# Antibody Fv variants against UPF0102 protein HRbin29_01455

The target was HRbin29_01455, a bacterial protein of the UPF0102 family, and the sequence used may be one domain of it. The site ran from the exposed face of a helix across neighbouring strands and loops, mixing hydrophobic patches with several arginines. All structures and outcomes here were predicted by computation, and none was tested experimentally.

Target sequence: MVTGRQRLGAFAERVARHFLEARGYRFIEANVRLSPGEIDLVMRDGDEVVAVEVRARRDAEGAAAESVGRRKLQRLWRCAAAYAEARGVPLERMRVELVAVELSARGRVERVEHFTALEIPDEDPAAW

Starting Fv: VH: QVQLQQSGPEDVKPGASVKISCKASGYSVTDEDYAHNWVKQSPGKGLEWLAHIIPFGFTNYNPSLKSRATLTVDKSSSTVYLELRSLTSEDSSVYYCARRNIGSGDAGMDYWGQGTTVTVSS VL: DIVMTQTPSSLPVSLGDQASISCRSSQSLFELLGQTYVEWYLQKPGQSPKLLIYKVSNRASGVPDRFSGSGSGTDFTLKISRVEAEDLGIYYCFQSDSSPYTFGAGTKLELK

The predicted pose of the binder on its target:
Amino acid sequence: MVTGRQRLGAFAERVARHFLEARGYRFIEANVRLSPGEIDLVMRDGDEVVAVEVRARRDAEGAAAESVGRRKLQRLWRCAAAYAEARGVPLERMRVELVAVELSARGRVERVEHFTALEIPDEDPAAW
Amino acid sequence: QVQLQQSGPEDVKPGASVKISCKASGYSVTDEDYAHNWVKQSPGKGLEWLAHIIPFGFTNYNPSLKSRATLTVDKSSSTVYLELRSLTSEDSSVYYCARRNIGSGDAGMDYWGQGTTVTVSS
Amino acid sequence: DIVMTQTPSSLPVSLGDQASISCRSSQSLFELLGQTYVEWYLQKPGQSPKLLIYKVSNRASGVPDRFSGSGSGTDFTLKISRVEAEDLGIYYCFQSDSSPYTFGAGTKLELK
Repeated sequence: MVTGRQRLGAFAERVARHFLEARGYRFIEANVRLSPGEIDLVMRDGDEVVAVEVRARRDAEGAAAESVGRRKLQRLWRCAAAYAEARGVPLERMRVELVAVELSARGRVERVEHFTALEIPDEDPAAW
Repeated sequence: QVQLQQSGPEDVKPGASVKISCKASGYSVTDEDYAHNWVKQSPGKGLEWLAHIIPFGFTNYNPSLKSRATLTVDKSSSTVYLELRSLTSEDSSVYYCARRNIGSGDAGMDYWGQGTTVTVSS
Repeated sequence: DIVMTQTPSSLPVSLGDQASISCRSSQSLFELLGQTYVEWYLQKPGQSPKLLIYKVSNRASGVPDRFSGSGSGTDFTLKISRVEAEDLGIYYCFQSDSSPYTFGAGTKLELK
């Protein structure tokens, strides 16, 4: 049974996909499960492969675009690295990005924010 | 059965605006599998991609348009529109709309309108 | 912008000839995960362009098997194994890999 939150997340992923496609990205696959976690969208931008985290909120329930903490960013990059290995993509051709989708109570797209080329945090600034 | 029917020829003066329509039949114009592209063909020249509009109304424009264009979709009339503003003689061209399947197969621009001739003359 | 350079600009043929049209991109069009977005279109006199080939080598629906596409990196080719009268017109290559998307300048296939 698909819940209301699962429907919201799936819809936000379609919105994010089309938002990125309008900007010249190409869709590769969605909801990729890997040992470190899951990638919401995998897109191609020219000669690079982009792991995209999608966040969604409906009706003024707060900002969909929260700052990405170091721990979350590290996990996203671990997922991107695992993806690169599994698919034979050079790691230097990988990027991690965030798309935040804000929807109205009626489900209309109100705002889409795109955070491009999130940098790799220091690999292990203290204790990899 | 898929068809794109464009509006007729436009003869306009420099500085004016034009709004070209592209009516889709045989499919839903807002179907998430399709993007609608606009392509320009100047006399004696080749083809130039101008812009596309995709599901949820997202757009991307060739910088050559210098922000003079707006794409819209009207679901109720099954029509995609290209508005061009501040026209010059260099905008005199044939303008095509074309459907692109952006679904899982992404099979290029498979259906084209018949073209709309725009003539800008003083 | 990626420039798509077509050669030749004009290709005179006799019916039944083989024809080969080249398109070279100004940047490598990478084949990450097996996808390269190069297309070929034919425009006959007085008509709209018609899709022939997508993703380098896939024929569009209804396109005869005498048309074939190939290539990778910067070099892409359209071949016609036996030219028929209905094949005459202007051929355009097109990249939809990087925005803005760009056409080649065209190759006119015409009778000698």

Binder residues carry H: for the heavy chain or L: for the light chain, and target residues have no prefix. Numbering is sequential along each chain and follows no antibody scheme.

In the starting model, CDR-H2 covered the helix from F11 to A22, and H:E32 formed a salt bridge with R14. CDR-L1 lay around I28, R44 and V49, while CDR-H3 and CDR-L3 met at R26. Each variant was compared with the baseline, meaning the best design up to that point.

Variant 1. The edits were L:L32N in CDR-L1, where the leucine rested against V49, and L:S96T in CDR-L3, where the serine hydrogen-bonded to R26 through both backbone and side chain. Computed binding went down sharply. No reliable pose emerged. A polar amide may have suited the valine poorly, or threonine's extra methyl may have crowded R26.

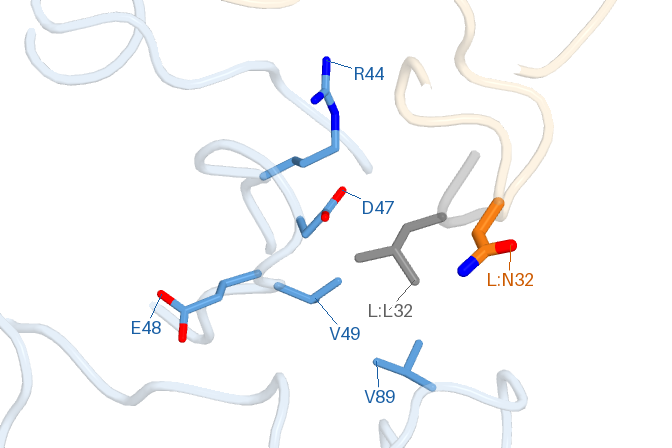
L:L32N near target R44, D47, E48, V49 and V89, with the old side chain gray, the new one orange and target residues blue. In every panel, a dashed line is a polar contact in that particular model; a bond that most other predictions lack is treated as absent in the text.

Variant 2. H:F58T replaced a CDR-H2 ring lying against V15, H18, F19 and V112. L:F30T replaced a CDR-L1 ring that touched D47, at a position whose backbone bonded to R44. The variant was predicted to bind far worse and could not be placed with confidence. Threonine covers much less surface than phenylalanine, so lost packing in either chain was a plausible cause.

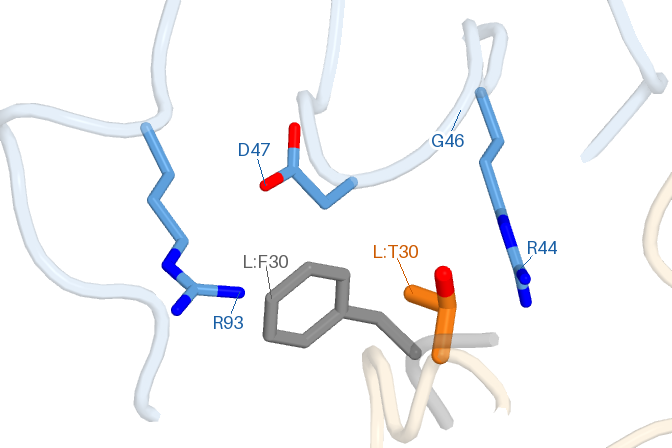
L:F30T with target R44, G46, D47 and R93.

Variant 3. Both edits fell in CDR-L3: L:S96R at the serine bonded to R26, and L:Y101W at a tyrosine that only grazed E21 and G24. This design ranked lower. L:R96 kept the backbone bond but replaced the side-chain bond with a positive charge near R26, and L:W101 merely brushed that arginine. L:Y37 also lost contact with R44. Charge repulsion was a likely contributor, though the larger ring may have played a part.

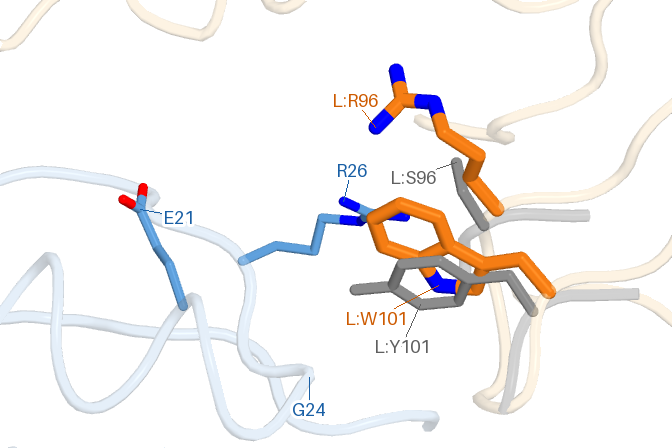
L:S96R and L:Y101W beside target E21, G24 and R26.

Variant 4. H:F58Y added a hydroxyl to the ring on V15, H18, F19 and V112, while L:D97G removed a CDR-L3 salt bridge to R44. Computed binding stayed about level, and the baseline was kept. The tyrosine contacted H18, F19 and A22, and the glycine skimmed G46. H:E32 gained a hydrogen bond to H18 and H:I102 reached E21, but the H:N60 bond to A22 and the L:S96 side-chain bond to R26 disappeared. Gains and losses may have cancelled.

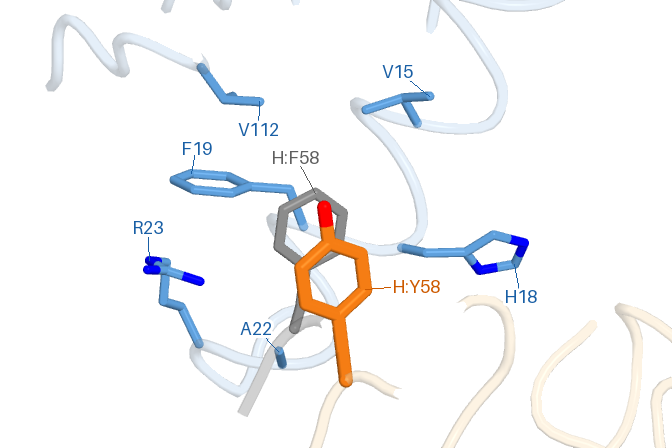
H:F58Y among target V15, H18, F19, A22, R23 and V112.

Variant 5. L:Q35R changed a CDR-L1 residue whose backbone bonded to R44, and L:D97G again removed the salt bridge to that arginine. The predicted effect was positive, and both edits entered the baseline. L:R35 kept the backbone bond, touched I28 and hydrogen-bonded to the backbone of F27. L:G97 made only glancing contacts, while H:E32 engaged H18 and the L:L32 backbone bonded to R44. The arginine's reach or the glycine's flexibility could have helped, and the salt bridge appeared dispensable.

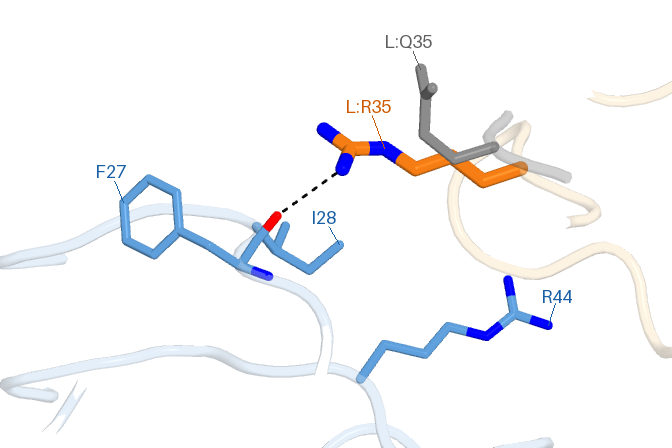
L:Q35R with target F27, I28 and R44.

Variant 6. H:T30S altered a CDR-H1 residue with no lasting target contact. L:L33W enlarged a CDR-L1 leucine sitting among I28, V49, R87 and V89. The result was expected to be a weaker binder. The tryptophan traded V49 for Y83 and hydrogen-bonded to the R87 backbone, but its neighbour L:L32 came away from D47, E48 and V49. That loss may have outweighed the new bond, or the heavy-chain edit may have had an indirect cost.

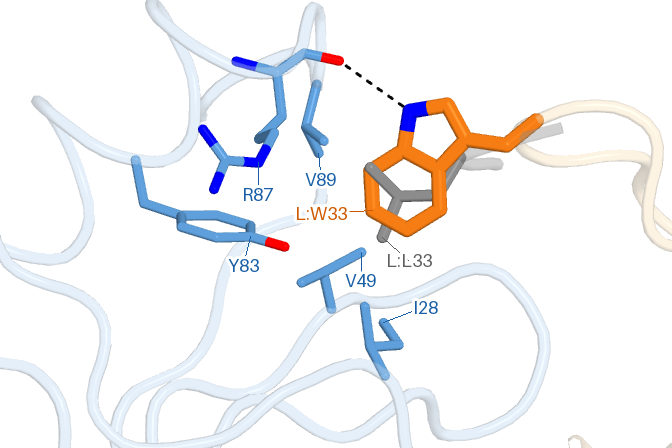
L:L33W among target I28, V49, Y83, R87 and V89.

Variant 7. L:F30Y modified the ring against D47 and R93, and L:R35L replaced the arginine reaching F27 and I28. The ranking was essentially unchanged, so neither was adopted. L:Y30 added a backbone hydrogen bond to D47, L:L35 retained only its backbone bond to R44, and L:L33 slipped off V49. Either the changes offset each other or the arginine's extra contacts mattered little.

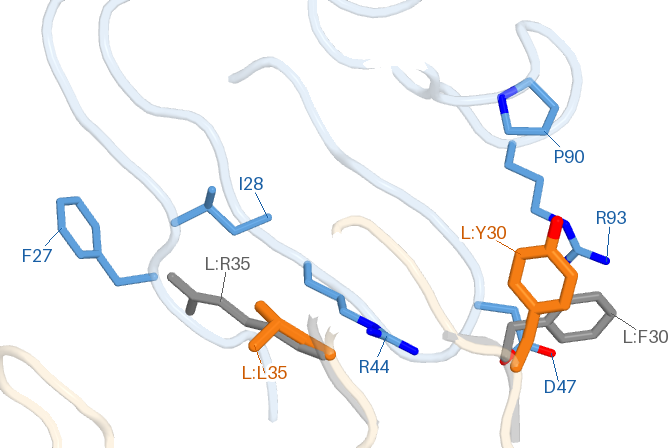
L:F30Y and L:R35L with target F27, I28, R44, D47, P90 and R93.

Variant 8. H:I54M changed a CDR-H2 isoleucine lying on H18, E21 and A22. It was paired with L:L33W, at the leucine among I28, V49, R87 and V89. Computed binding went up, and both edits were carried forward. The methionine kept E21 and A22, while the tryptophan lay against I28, R87 and V89 and bonded to the R87 backbone. H:E32 lost H18, and L:L32 lost D47. Flexible, unbranched methionine may have helped the Fv accommodate the larger ring. Since L:L33W had also appeared in the lower-ranked variant 6, its partner edit evidently mattered.

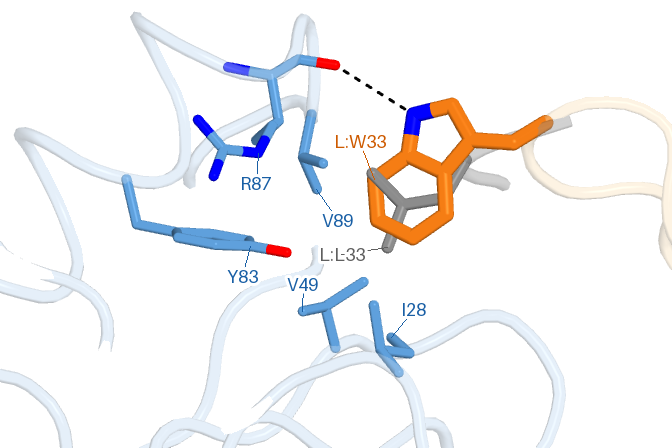
L:L33W shown with target I28, V49, Y83, R87 and V89.

Variant 9. H:P55Q removed the CDR-H2 proline resting on H18, and L:S96T added a methyl to the serine bonded to R26. The predicted effect was strongly negative, with no dependable placement of the Fv. Proline may have held its loop in shape. L:S96T was also shared with variant 1, which cast suspicion on threonine there without isolating it.

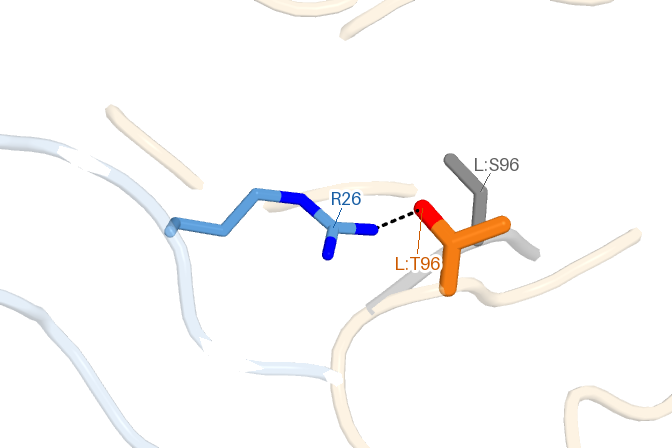
L:S96T next to target R26.

Variant 10. H:H52R and H:N60Y replaced CDR-H2 residues that each hydrogen-bonded to the A22 backbone, with the histidine also touching that alanine. This pair ranked far lower, and its pose was uncertain. Bonds to a backbone demand close spacing, which the longer side chains probably could not preserve.

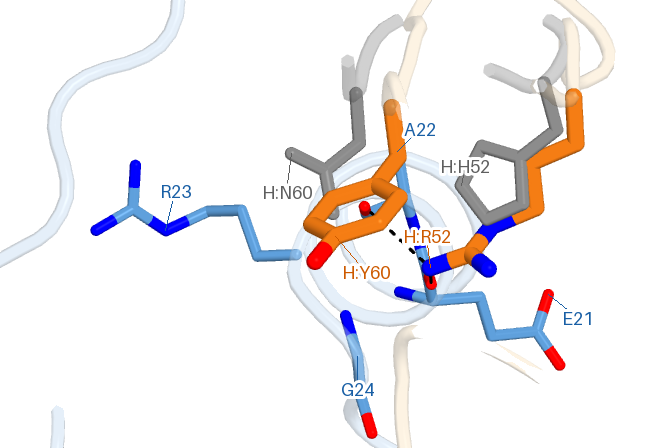
H:H52R and H:N60Y near target E21, A22, R23 and G24.

Variant 11. H:F56N replaced the CDR-H2 ring spanning F11, R14, V15 and H18. L:R35L changed a residue that by then held only its backbone bond to R44. A much weaker binder was expected, and no trustworthy complex formed in the model. Because L:R35L had been tolerated in variant 7, the likelier cause was leaving a largely hydrophobic patch to a small polar amide.

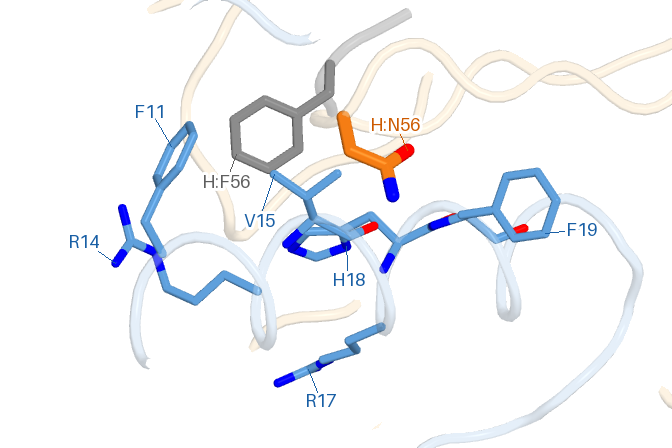
H:F56N laid onto the earlier design's pose, with target F11, R14, V15, R17, H18 and F19.

Variant 12. H:N101D put a negative charge on a CDR-H3 residue without stable target contact, and L:R35Q restored glutamine where the backbone bonded to R44. The design was predicted to bind better and became the baseline. H:D101 still made no steady contact and L:Q35 kept the same bond, while H:E32 regained H18 and L:L32 regained V49. The edited residues' own contacts did not explain the gain. Both edits made the Fv less positive, which may have suited the arginine-rich site.

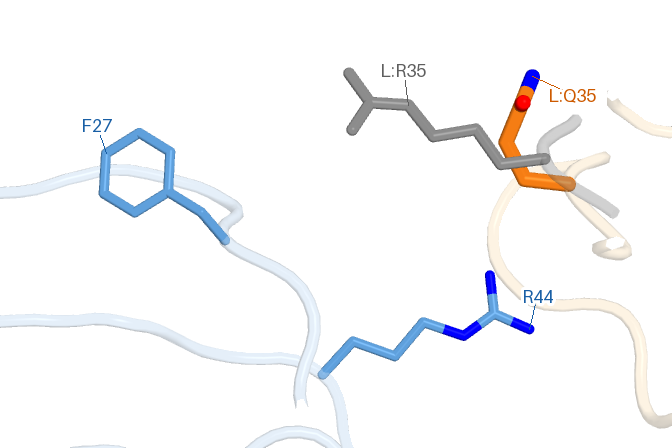
L:R35Q with target F27 and R44.

Variant 13. In CDR-L1, L:E31D shortened a glutamate at the fringe of R44 and R93, and L:G34N added a side chain at a position with no persistent contact. The predicted effect was neutral, and the baseline stood. L:D31 only brushed R44, and L:N34 found no partner. L:L32 exchanged its V49 contact for a backbone bond to R44, apparently an even trade.

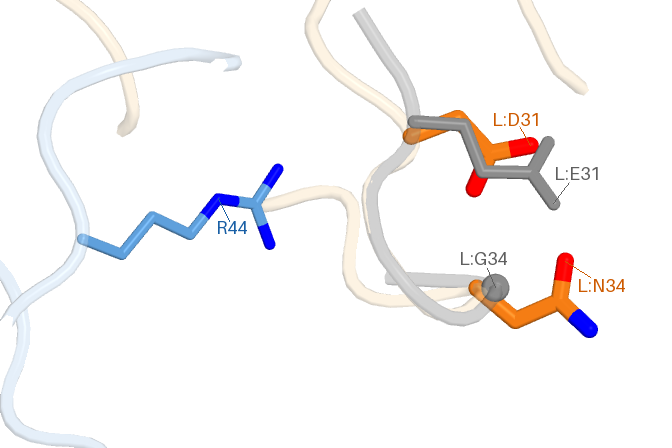
L:E31D and L:G34N near target R44.

Variant 14. H:M54D replaced the methionine on E21 and A22. L:W33L returned leucine in place of the tryptophan that lay on I28, V49 and V89 and bonded to the R87 backbone. Computed binding fell steeply, leaving no credible pose. Leucine had served in earlier baselines, so repulsion between the aspartate and E21 was the stronger suspect.

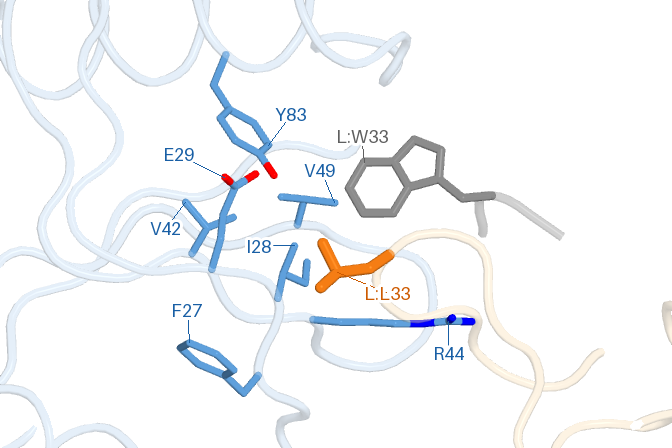
L:W33L laid onto the earlier design's pose, with target F27, I28, E29, V42, R44, V49 and Y83.

Variant 15. H:F58H put a smaller, polar ring on V15, H18, F19 and V112, and L:E31T removed the acid near R44 and R93. The variant ranked far below the baseline, and its position on the target was unresolved. Histidine may have covered the hydrophobic patch poorly, and the lost negative charge may also have counted.

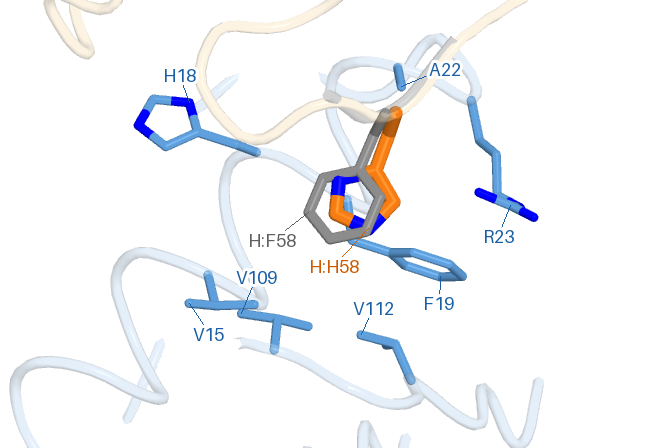
H:F58H laid onto the earlier design's pose, with target V15, H18, F19, A22, R23, V109 and V112.

Variant 16. H:P55S replaced the proline on H18, and L:E31I made the glutamate near R44 and R93 hydrophobic. The Fv was predicted to bind much worse, with no well-defined pose. A looser CDR-H2 would also fit variant 9, and a missing acid would also fit variant 15, so the causes could not be separated.

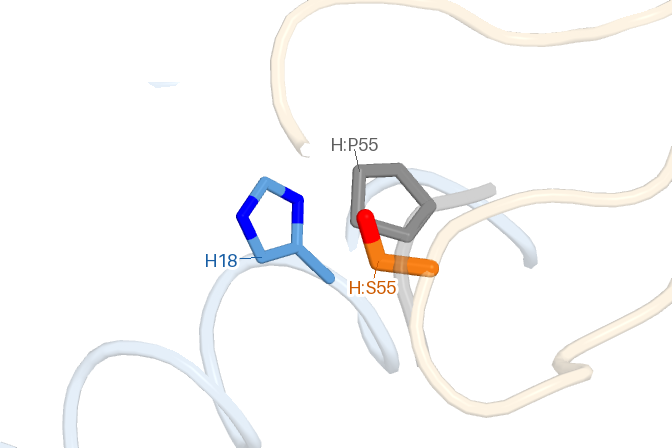
H:P55S beside target H18.

Variant 17. H:F56S removed the ring over F11, R14, V15 and H18, while H:N60D charged the residue bonded to the A22 backbone. The predicted effect was large and negative. The Fv took a different pose, in which H:S56 had no steady contact and H:D60 touched and hydrogen-bonded to S35. Losing the ring probably loosened the hold on the helix, and aspartate could not donate a hydrogen bond as asparagine could.

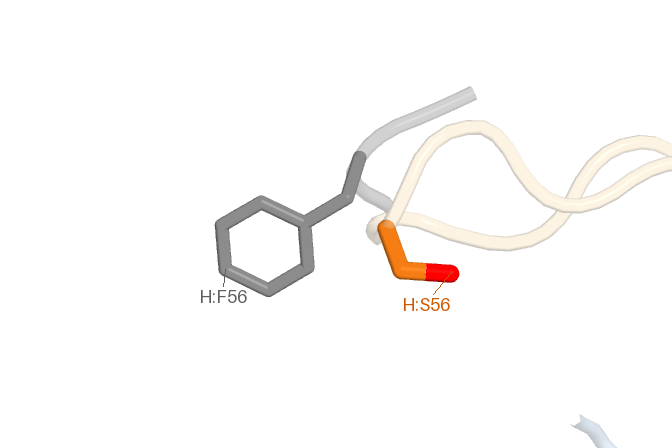
H:F56S with the old binder laid onto the new pose, where no target residue is close enough to be drawn.

The best design was variant 12, which carried H:I54M, H:N101D, L:L33W and L:D97G. It ranked far above the start and had a confidently predicted interface.

Final Fv: VH: QVQLQQSGPEDVKPGASVKISCKASGYSVTDEDYAHNWVKQSPGKGLEWLAHIMPFGFTNYNPSLKSRATLTVDKSSSTVYLELRSLTSEDSSVYYCARRDIGSGDAGMDYWGQGTTVTVSS VL: DIVMTQTPSSLPVSLGDQASISCRSSQSLFELWGQTYVEWYLQKPGQSPKLLIYKVSNRASGVPDRFSGSGSGTDFTLKISRVEAEDLGIYYCFQSGSSPYTFGAGTKLELK

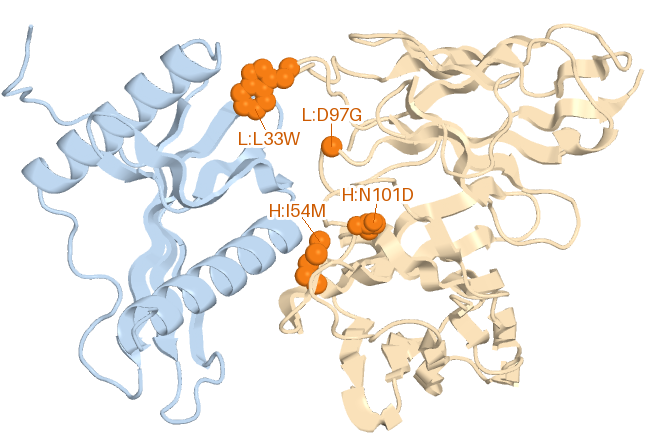
The final complex, with the target pale blue, the binder pale orange and side chains that differ from the start as orange spheres.

Edits always came in pairs, so preferences at single positions remained inferences. On the helix, the predictions favored phenylalanine at H:56 and H:58, covering F11, V15, H18, F19 and V112, with tyrosine tolerated at H:58. They also favored proline at H:55, a hydrophobic residue such as methionine at H:54, and H:H52 and H:N60 bonding to the A22 backbone.

In the light chain, they favored an aromatic ring at L:30, leucine at L:32 against V49, and tryptophan at L:33 when paired with H:M54. R44 was held largely through the CDR-L1 backbone and needed no salt bridge from L:97. The best model kept L:S96 and H:D106 at R26, H:E32 at R14, and an acid at L:31.

The predictions disfavored designs with smaller polar replacements for the interface phenylalanines, bulk at H:52 and H:60, or loss of the proline or the L:31 acid. Threonine at L:96 was also disfavored, as were like charges facing E21 from H:54 or R26 from L:96.